The target is NapD, a chaperone from Rhodoferax sp.; the sequence used may be one domain of it. The site lies mainly on its β-strands and is approached by an 86-residue minibinder. All structures and binding effects described here are inferred by computation, not observed.

Target sequence: MNISSAIVYAKPLHEARLLRQLKELPGVEIHANTDDGRLIVTLECDNDVQAVDLYKTIEHLPGALSVAMIFQQTEPNPEQELTPCK

Starting binder: MINFENISADDLLLAMEAFLEKYVRRYPGRSEEEFEKVLERMVKYARYLLRLQNSSESEEEEIIKRLLENLKNSSGIIEVLKKFVQ

This is the structural model for those sequences.
């Protein structure tokens, strides 16, 4: 499992749209929303490949100006809990 | 890619807190030794980023002290952080 923290920078006037877009992405949690349109988020993925894909997905969101990956750690998966399988 | 020169110290602290909250929640059985290794890596990286932004040595120490205070209820974390605050 890959756990990451990142800062997502919103385009001007797009903060609400960006928040909504991020909330729709599985494995993304919003930790803090700063006054200047910066969002502190965590990313949880099953592996490093999915983490890269999620990062790229966020980077290409219409309301996102840029994304900075701050910390990441890859560990063996705990019991399967984060992937919402049926 | 993101230019780390524009990451504020407050945003860095928030990203560290977000990561740690998520990590502890996902790996509650992590040994104190294993957690100390992750925390040590985070502190080293935070100092590196702060130096890239020409932060003063006292600003670096204040940021690390604030992280210590926010995490002081976690056994073992405070001792590891003290090693890097000097």

Binder helix 1 lies across target Ile3, Ser5, His31 and Ile40, with charged contacts to Glu29, Arg38 and Glu44. Helix 2 meets target Phe71 and Gln73. Each round makes replacements in the template, the best binder so far, and is compared with it. In every contact, the partner belongs to the target.

## Round 1

A18T, R25H and R26K together leave predicted binding about the same. Thr18 adds contact with target Ile40, but His25 loses the salt bridge to Glu29, and Lys26 bridges to Glu44 instead of Glu81. Gains and losses may cancel, and the starting design remains the template.

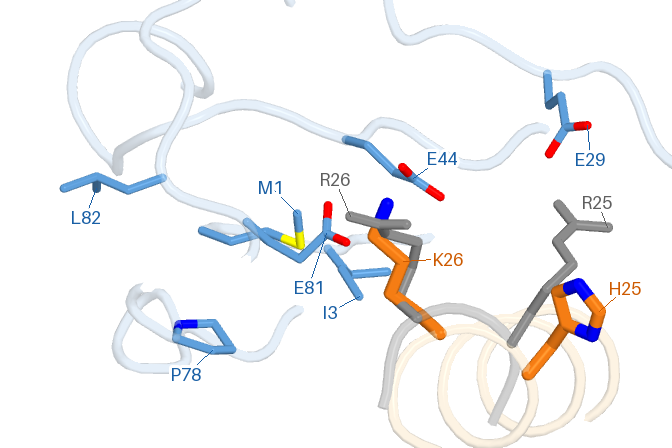
R26K and R25H near target Ile3, Glu29, Glu44 and Glu81, with old side chains gray, new ones orange and target residues blue. Throughout, dashed lines are the polar contacts of just the one model drawn; the text counts only contacts that most of the models share.

## Round 2

With L14Y, Y27S and Y45F, the prediction is essentially unchanged. Tyr14 reaches target Ala32 and Phe45 reaches Ile70, while the small Ser27 gives up the tyrosine's packing and its hydrogen bond to the Pro76 backbone. None is kept.

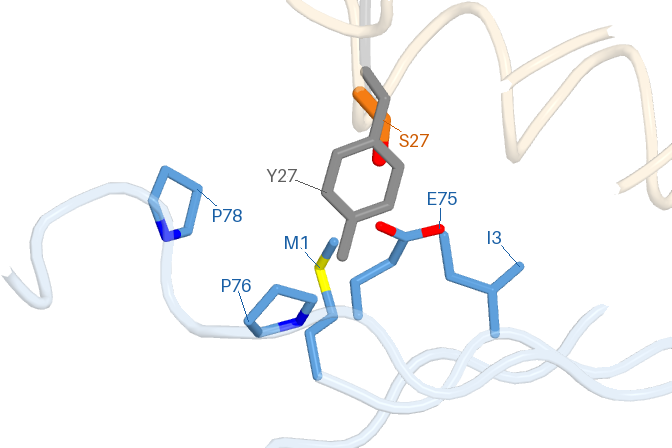
Y27S beside target Ile3, Glu75, Pro76 and Pro78.

## Round 3

I2V, L20M and E34R are predicted to strengthen binding and all enter the template. Arg34 forms a salt bridge with target Glu75, taking over from binder Arg30. Val2 loses contact with Ala68, and position 20 stays off the interface. Removing a negative charge near Glu75 plausibly helps, although the replacements are not tested separately.

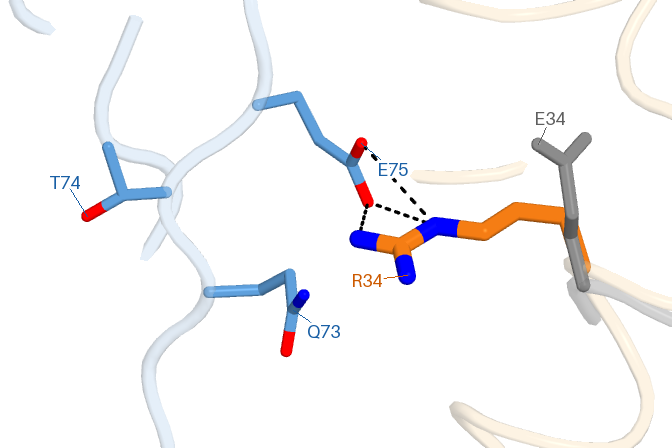
E34R with target Gln73, Thr74 and Glu75.

## Round 4

F19Y, Y23F and R41Q come out level with the template in the prediction. Phe23 lacks the hydroxyl that bonded to target Glu75, but Tyr19 supplies one, which may compensate. Gln41 retains the hydrogen bond to Gln73 while losing arginine's contacts with Phe71 and Gln72.

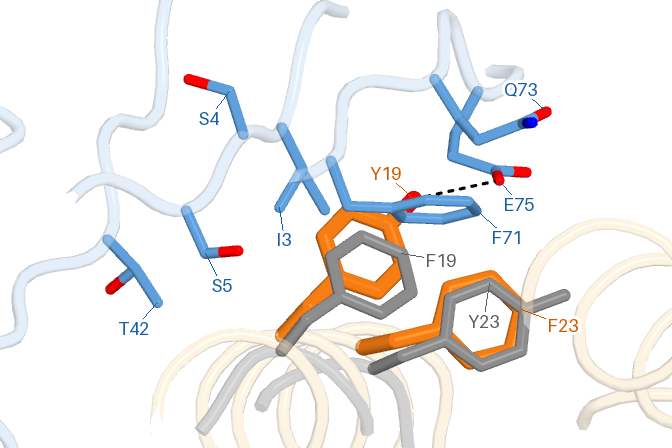
F19Y and Y23F among target Ile3, Ser4, Phe71 and Glu75.

## Round 5

I7E, A15Q and R26K are predicted to bind far worse. In helix 1, Ala15 sits against target Ile70 and makes a backbone hydrogen bond to Ser5. Gln15 loses that bond and puts a polar amide among Ile7, Ile40 and Ile70, a likely cost. Binder Glu7 also brings charge to the edge of this nonpolar patch, while Lys26 preserves the Glu44 salt bridge.

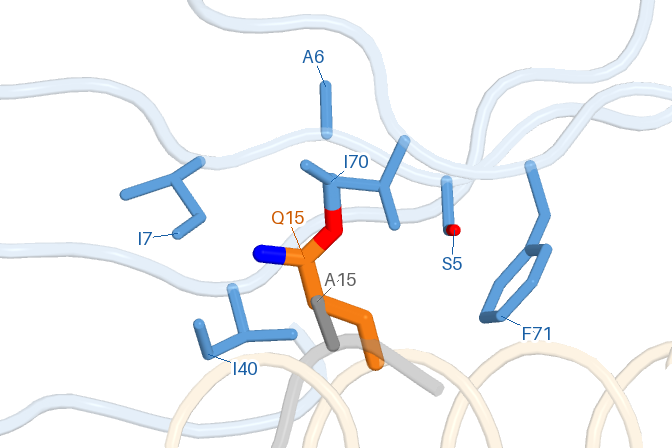
A15Q near target Ser5, Ile7, Ile40 and Ile70.

## Round 6

The calculation shows no real preference for I7V, Y27F and R41E. Binder position 7 still only grazes the target, and Phe27 adds packing on Pro78. Glu41 loses the hydrogen bonds to Gln72 and Gln73, suggesting that these are dispensable or offset by binder Arg30 regaining Glu75.

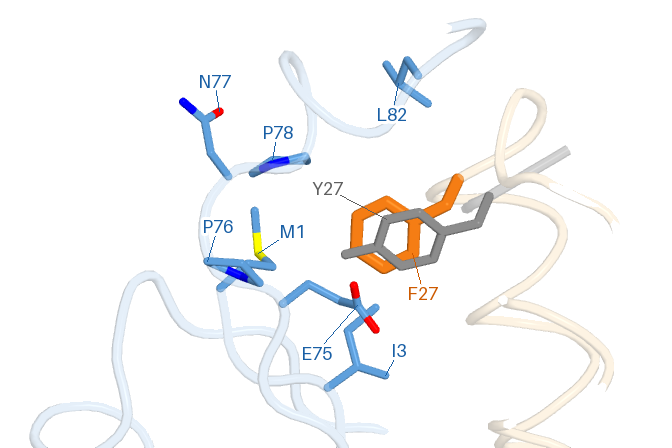
Y27F beside target Met1, Ile3, Glu75 and Pro78.

## Round 7

A15S, E21T and Y27K are expected neither to help nor to hurt. The small Ser15 keeps the backbone bond to target Ser5 and adds a side-chain bond to it. Thr21 loses the hydrogen bond to His31 and Lys27 has no stable partner, so those peripheral contacts appear to matter little.

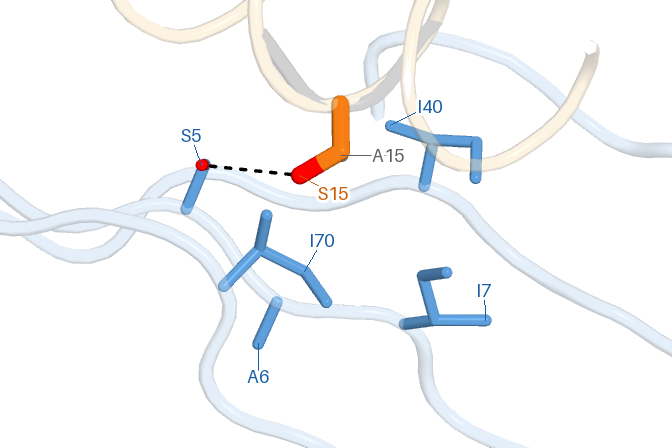
A15S with target Ser5, Ile40 and Ile70.

## Round 8

L12Q, A15E and Y45F are disfavored by the calculation. Glu15 hydrogen-bonds to target Ser5 and the Phe71 backbone, but loses alanine's backbone bond and places a carboxylate against Ile70. Gln12 gives up a faint contact with Ile70. Since Y45F was tolerated in round 2, the added polarity at 15 or 12 is the likelier cause.

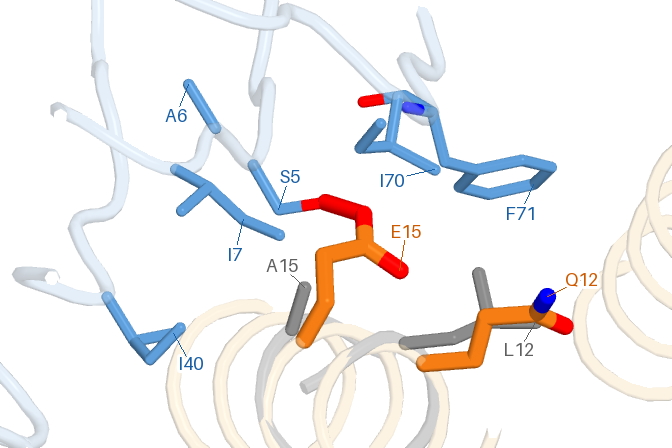
A15E and L12Q near target Ser5, Ile70 and Phe71.

## Round 9

Predicted binding holds steady with F4N, A15L and R41K. Leu15 preserves the backbone bond to target Ser5 and packs widely, including on Ile7, Ile40 and Phe71, so a larger nonpolar residue can fit here. Asn4 remains marginal, and Lys41 keeps only the Gln73 hydrogen bond. The template is unchanged.

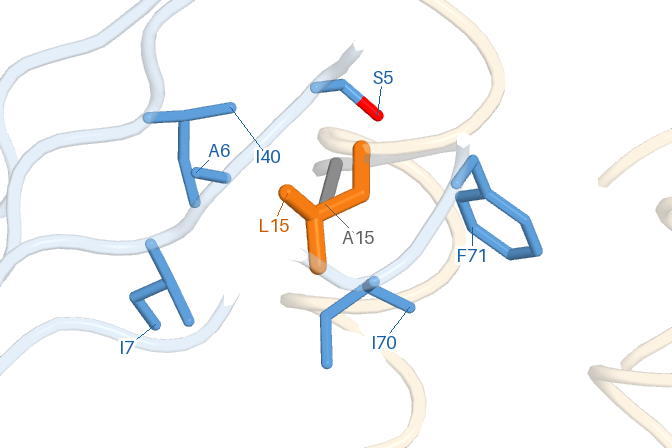
A15L among target Ser5, Ile7, Ile40, Ile70 and Phe71.

## Round 10

M16V, V38H and Y45I come out behind in the prediction. His38 gains a hydrogen bond to target Glu75 as binder Tyr23 loses its own. Val16 shifts from Ile70 to Phe71, and Ile45 stays on Phe71. The shorter, β-branched residues at 16 and 45 may suit the helices poorly, but no single cause is isolated.

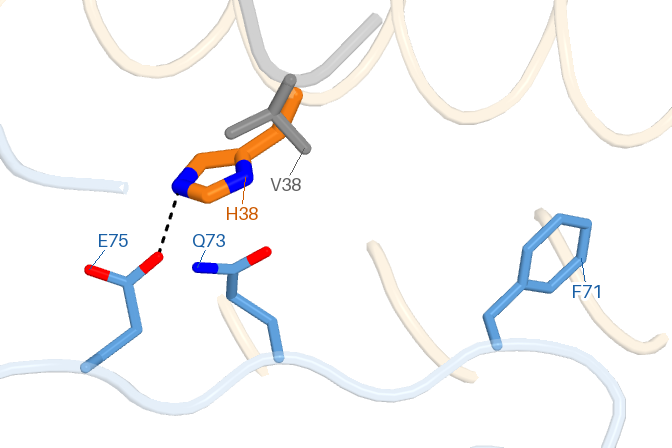
V38H with target Phe71, Gln73 and Glu75.

## Round 11

L14F, A15M and R34L are expected to hurt binding substantially. Phe14 adds target Ala32, Met15 packs widely while retaining the Ser5 bond, and Leu34 loses the Glu75 salt bridge. That loss, or crowding from enlarging two neighbors at once, may contribute. The contacts do not explain so large a drop, since Met15 touches the same residues as the tolerated Leu15.

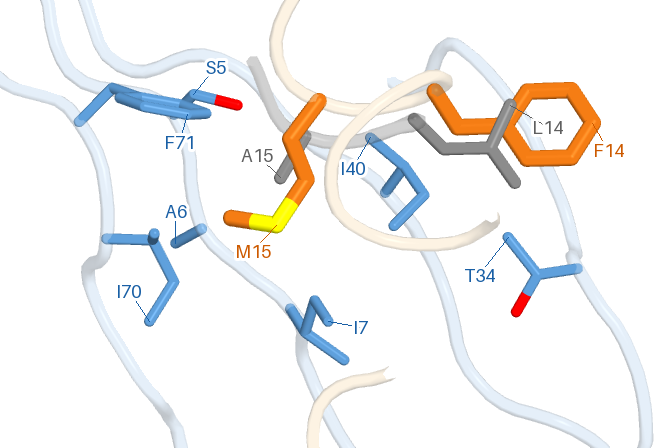
A15M and L14F near target Ser5, Ile7, Ile40 and Ile70.

## Round 12

D11P, R26Y and R41K are predicted to weaken binding. Pro11 loses the salt bridge to target Arg38 and may disturb helix 1, while Tyr26 trades the Glu44 salt bridge for a hydrogen bond. Lys41 was tolerated in round 9, which points toward positions 11 and 26.

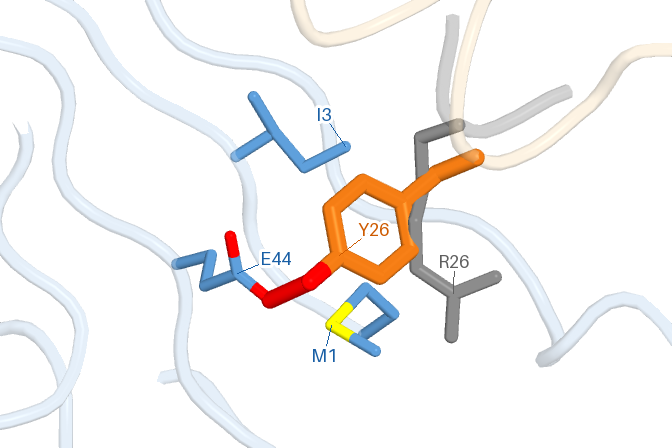
R26Y beside target Met1, Ile3 and Glu44.

## Round 13

A15H, F19E and R41Y fall far behind in the prediction. The variant cannot be placed reliably on the target, so its contacts are unknown. In the template, Phe19 packs between target Ile3 and Phe71. Putting a charge there and a bulky polar ring at 15 plausibly disrupts the center of the interface.

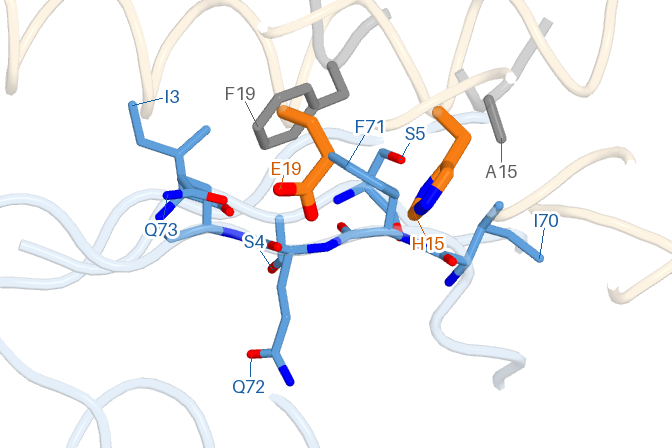
F19E and A15H laid onto the template's pose, with target Ile3, Ser5, Ile70 and Phe71.

## Round 14

K22R, Y23H and R34K make no appreciable difference to predicted binding. Arg22 keeps the salt bridge to target Glu44 and exchanges the one to Glu29 for hydrogen bonds to Gly27 and Thr42. His23 and Lys34 lose their polar links to Glu75, but binder Arg30 bridges to it again, perhaps compensating.

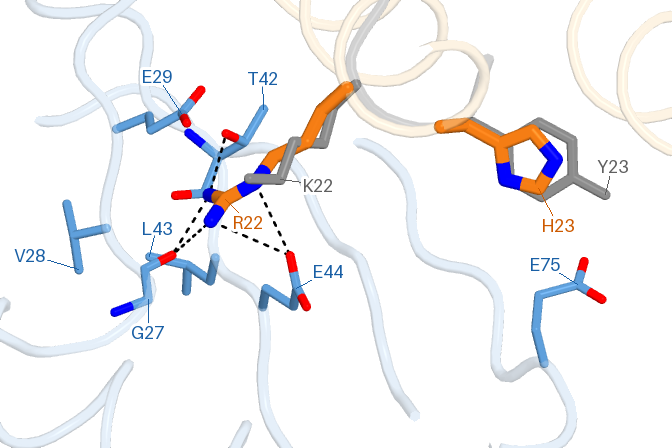
K22R and Y23H with target Gly27, Glu29, Thr42, Glu44 and Glu75.

## Round 15

F4Y, R26K and Y45R are favored by the calculation and are carried forward. Tyr4, in the binder's opening loop, packs on target Ala68 and hydrogen-bonds to the Met69 backbone, where phenylalanine made only glancing contact. Arg45 in helix 2 still packs on Phe71 and adds bonds to the Met69 and Ile70 backbone. Lys26 keeps the Glu44 bridge. R26K also appeared in rounds 1 and 5 without a gain, so the new backbone bonds are the likelier source.

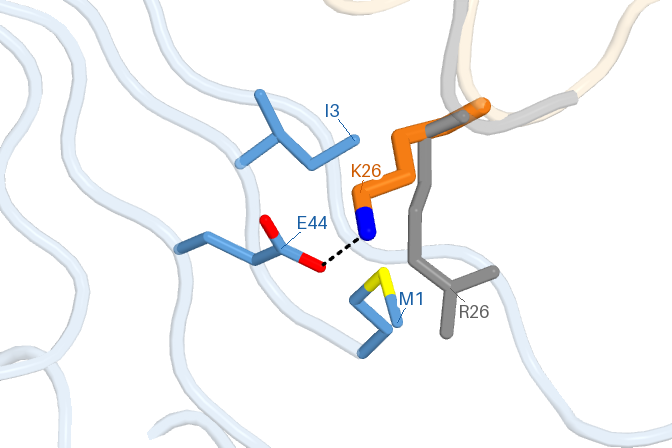
R26K beside target Met1, Ile3 and Glu44.

## Round 16

Y4F, R41N and L49W are predicted to bind about as well as the new template. Binder Phe4 and Arg45 lose their bonds to target Met69, while Trp49 gains one to the Ile70 backbone, possibly an offset. Asn41 still contacts Phe71 and Gln73. None is adopted.

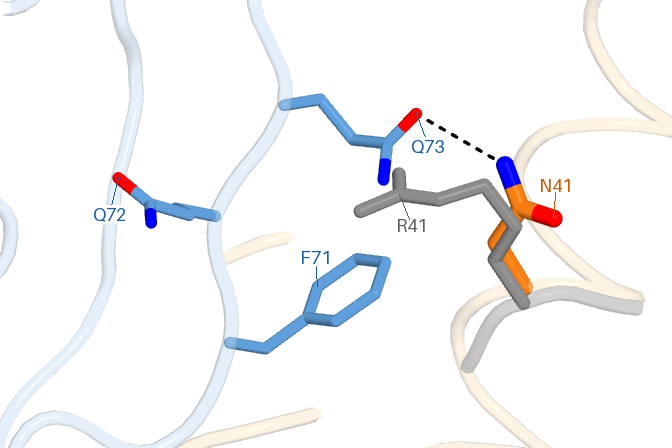
R41N with target Phe71, Gln72 and Gln73.

## Round 17

F19Y, R34I and R41G are neutral in the calculation. Tyr19 preserves aromatic packing on target Ile3 and Phe71. Ile34 loses the Glu75 salt bridge and Gly41 loses nearly all contact, suggesting that neither arginine is essential in this template.

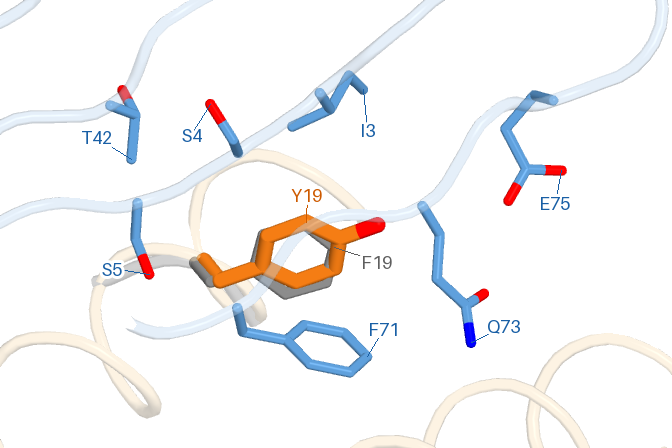
F19Y among target Ile3, Ser4, Ser5 and Phe71.

## Round 18

E5R, Y27N and K44E come out ahead in the prediction and are kept. Binder positions 5 and 44 make no lasting target contact before or after. Asn27 only brushes target Met1, Ile3 and Glu75, and binder Arg30 loses its salt bridge. These contacts do not account for the gain.

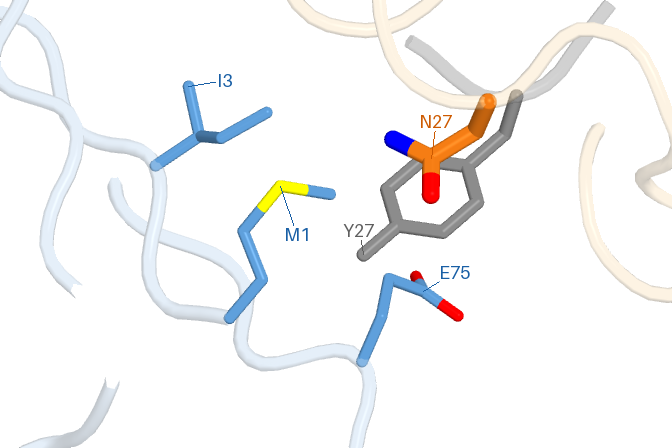
Y27N near target Met1, Ile3 and Glu75.

## What the target favors

The round 18 design is the best overall. It carries I2V, F4Y, E5R, L20M, R26K, Y27N, E34R, K44E and Y45R, and is predicted to bind far better than the start, with a confidently modelled interface.

Final binder: MVNYRNISADDLLLAMEAFMEKYVRKNPGRSEERFEKVLERMVERARYLLRLQNSSESEEEEIIKRLLENLKNSSGIIEVLKKFVQ

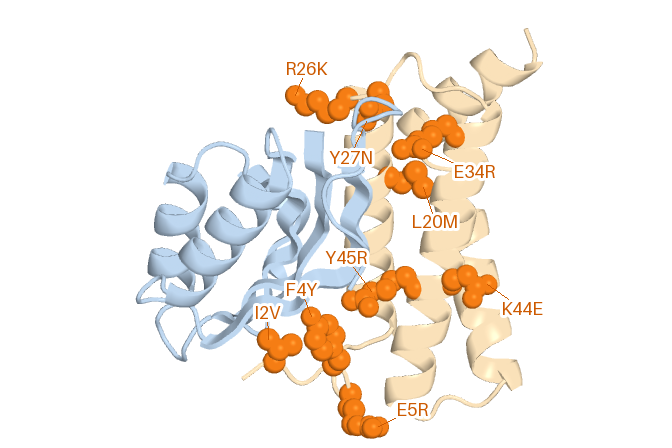
The final complex, with the target pale blue, the binder pale orange and side chains that differ from the start as orange spheres.

The predictions favor a largely nonpolar center. Binder position 19 suits an aromatic ring between target Ile3 and Phe71, supported by Leu14 on Ile40, Leu12, Met16 and Leu49 on Ile70, and Met42 on Phe71. Position 15 suits alanine, with serine and leucine tolerated, each keeping the backbone bond to Ser5.

Around this center, the favored designs pair complementary charges: binder Asp11 with target Arg38, Lys22 and Arg25 with Glu29, Lys26 with Glu44, and Arg34 with Glu75, although the last is replaceable. Hydrogen-bond donors such as binder Tyr4 and Arg45 suit the target backbone at Met69 and Ile70. Binder positions 27 and 41 accept varied side chains.

The calculations argue against glutamine, glutamate, methionine or histidine at binder position 15, a charge at 19, proline at 11 combined with tyrosine at 26, and β-branched residues at both 16 and 45. Because replacements were always made in groups, each of these preferences remains an inference.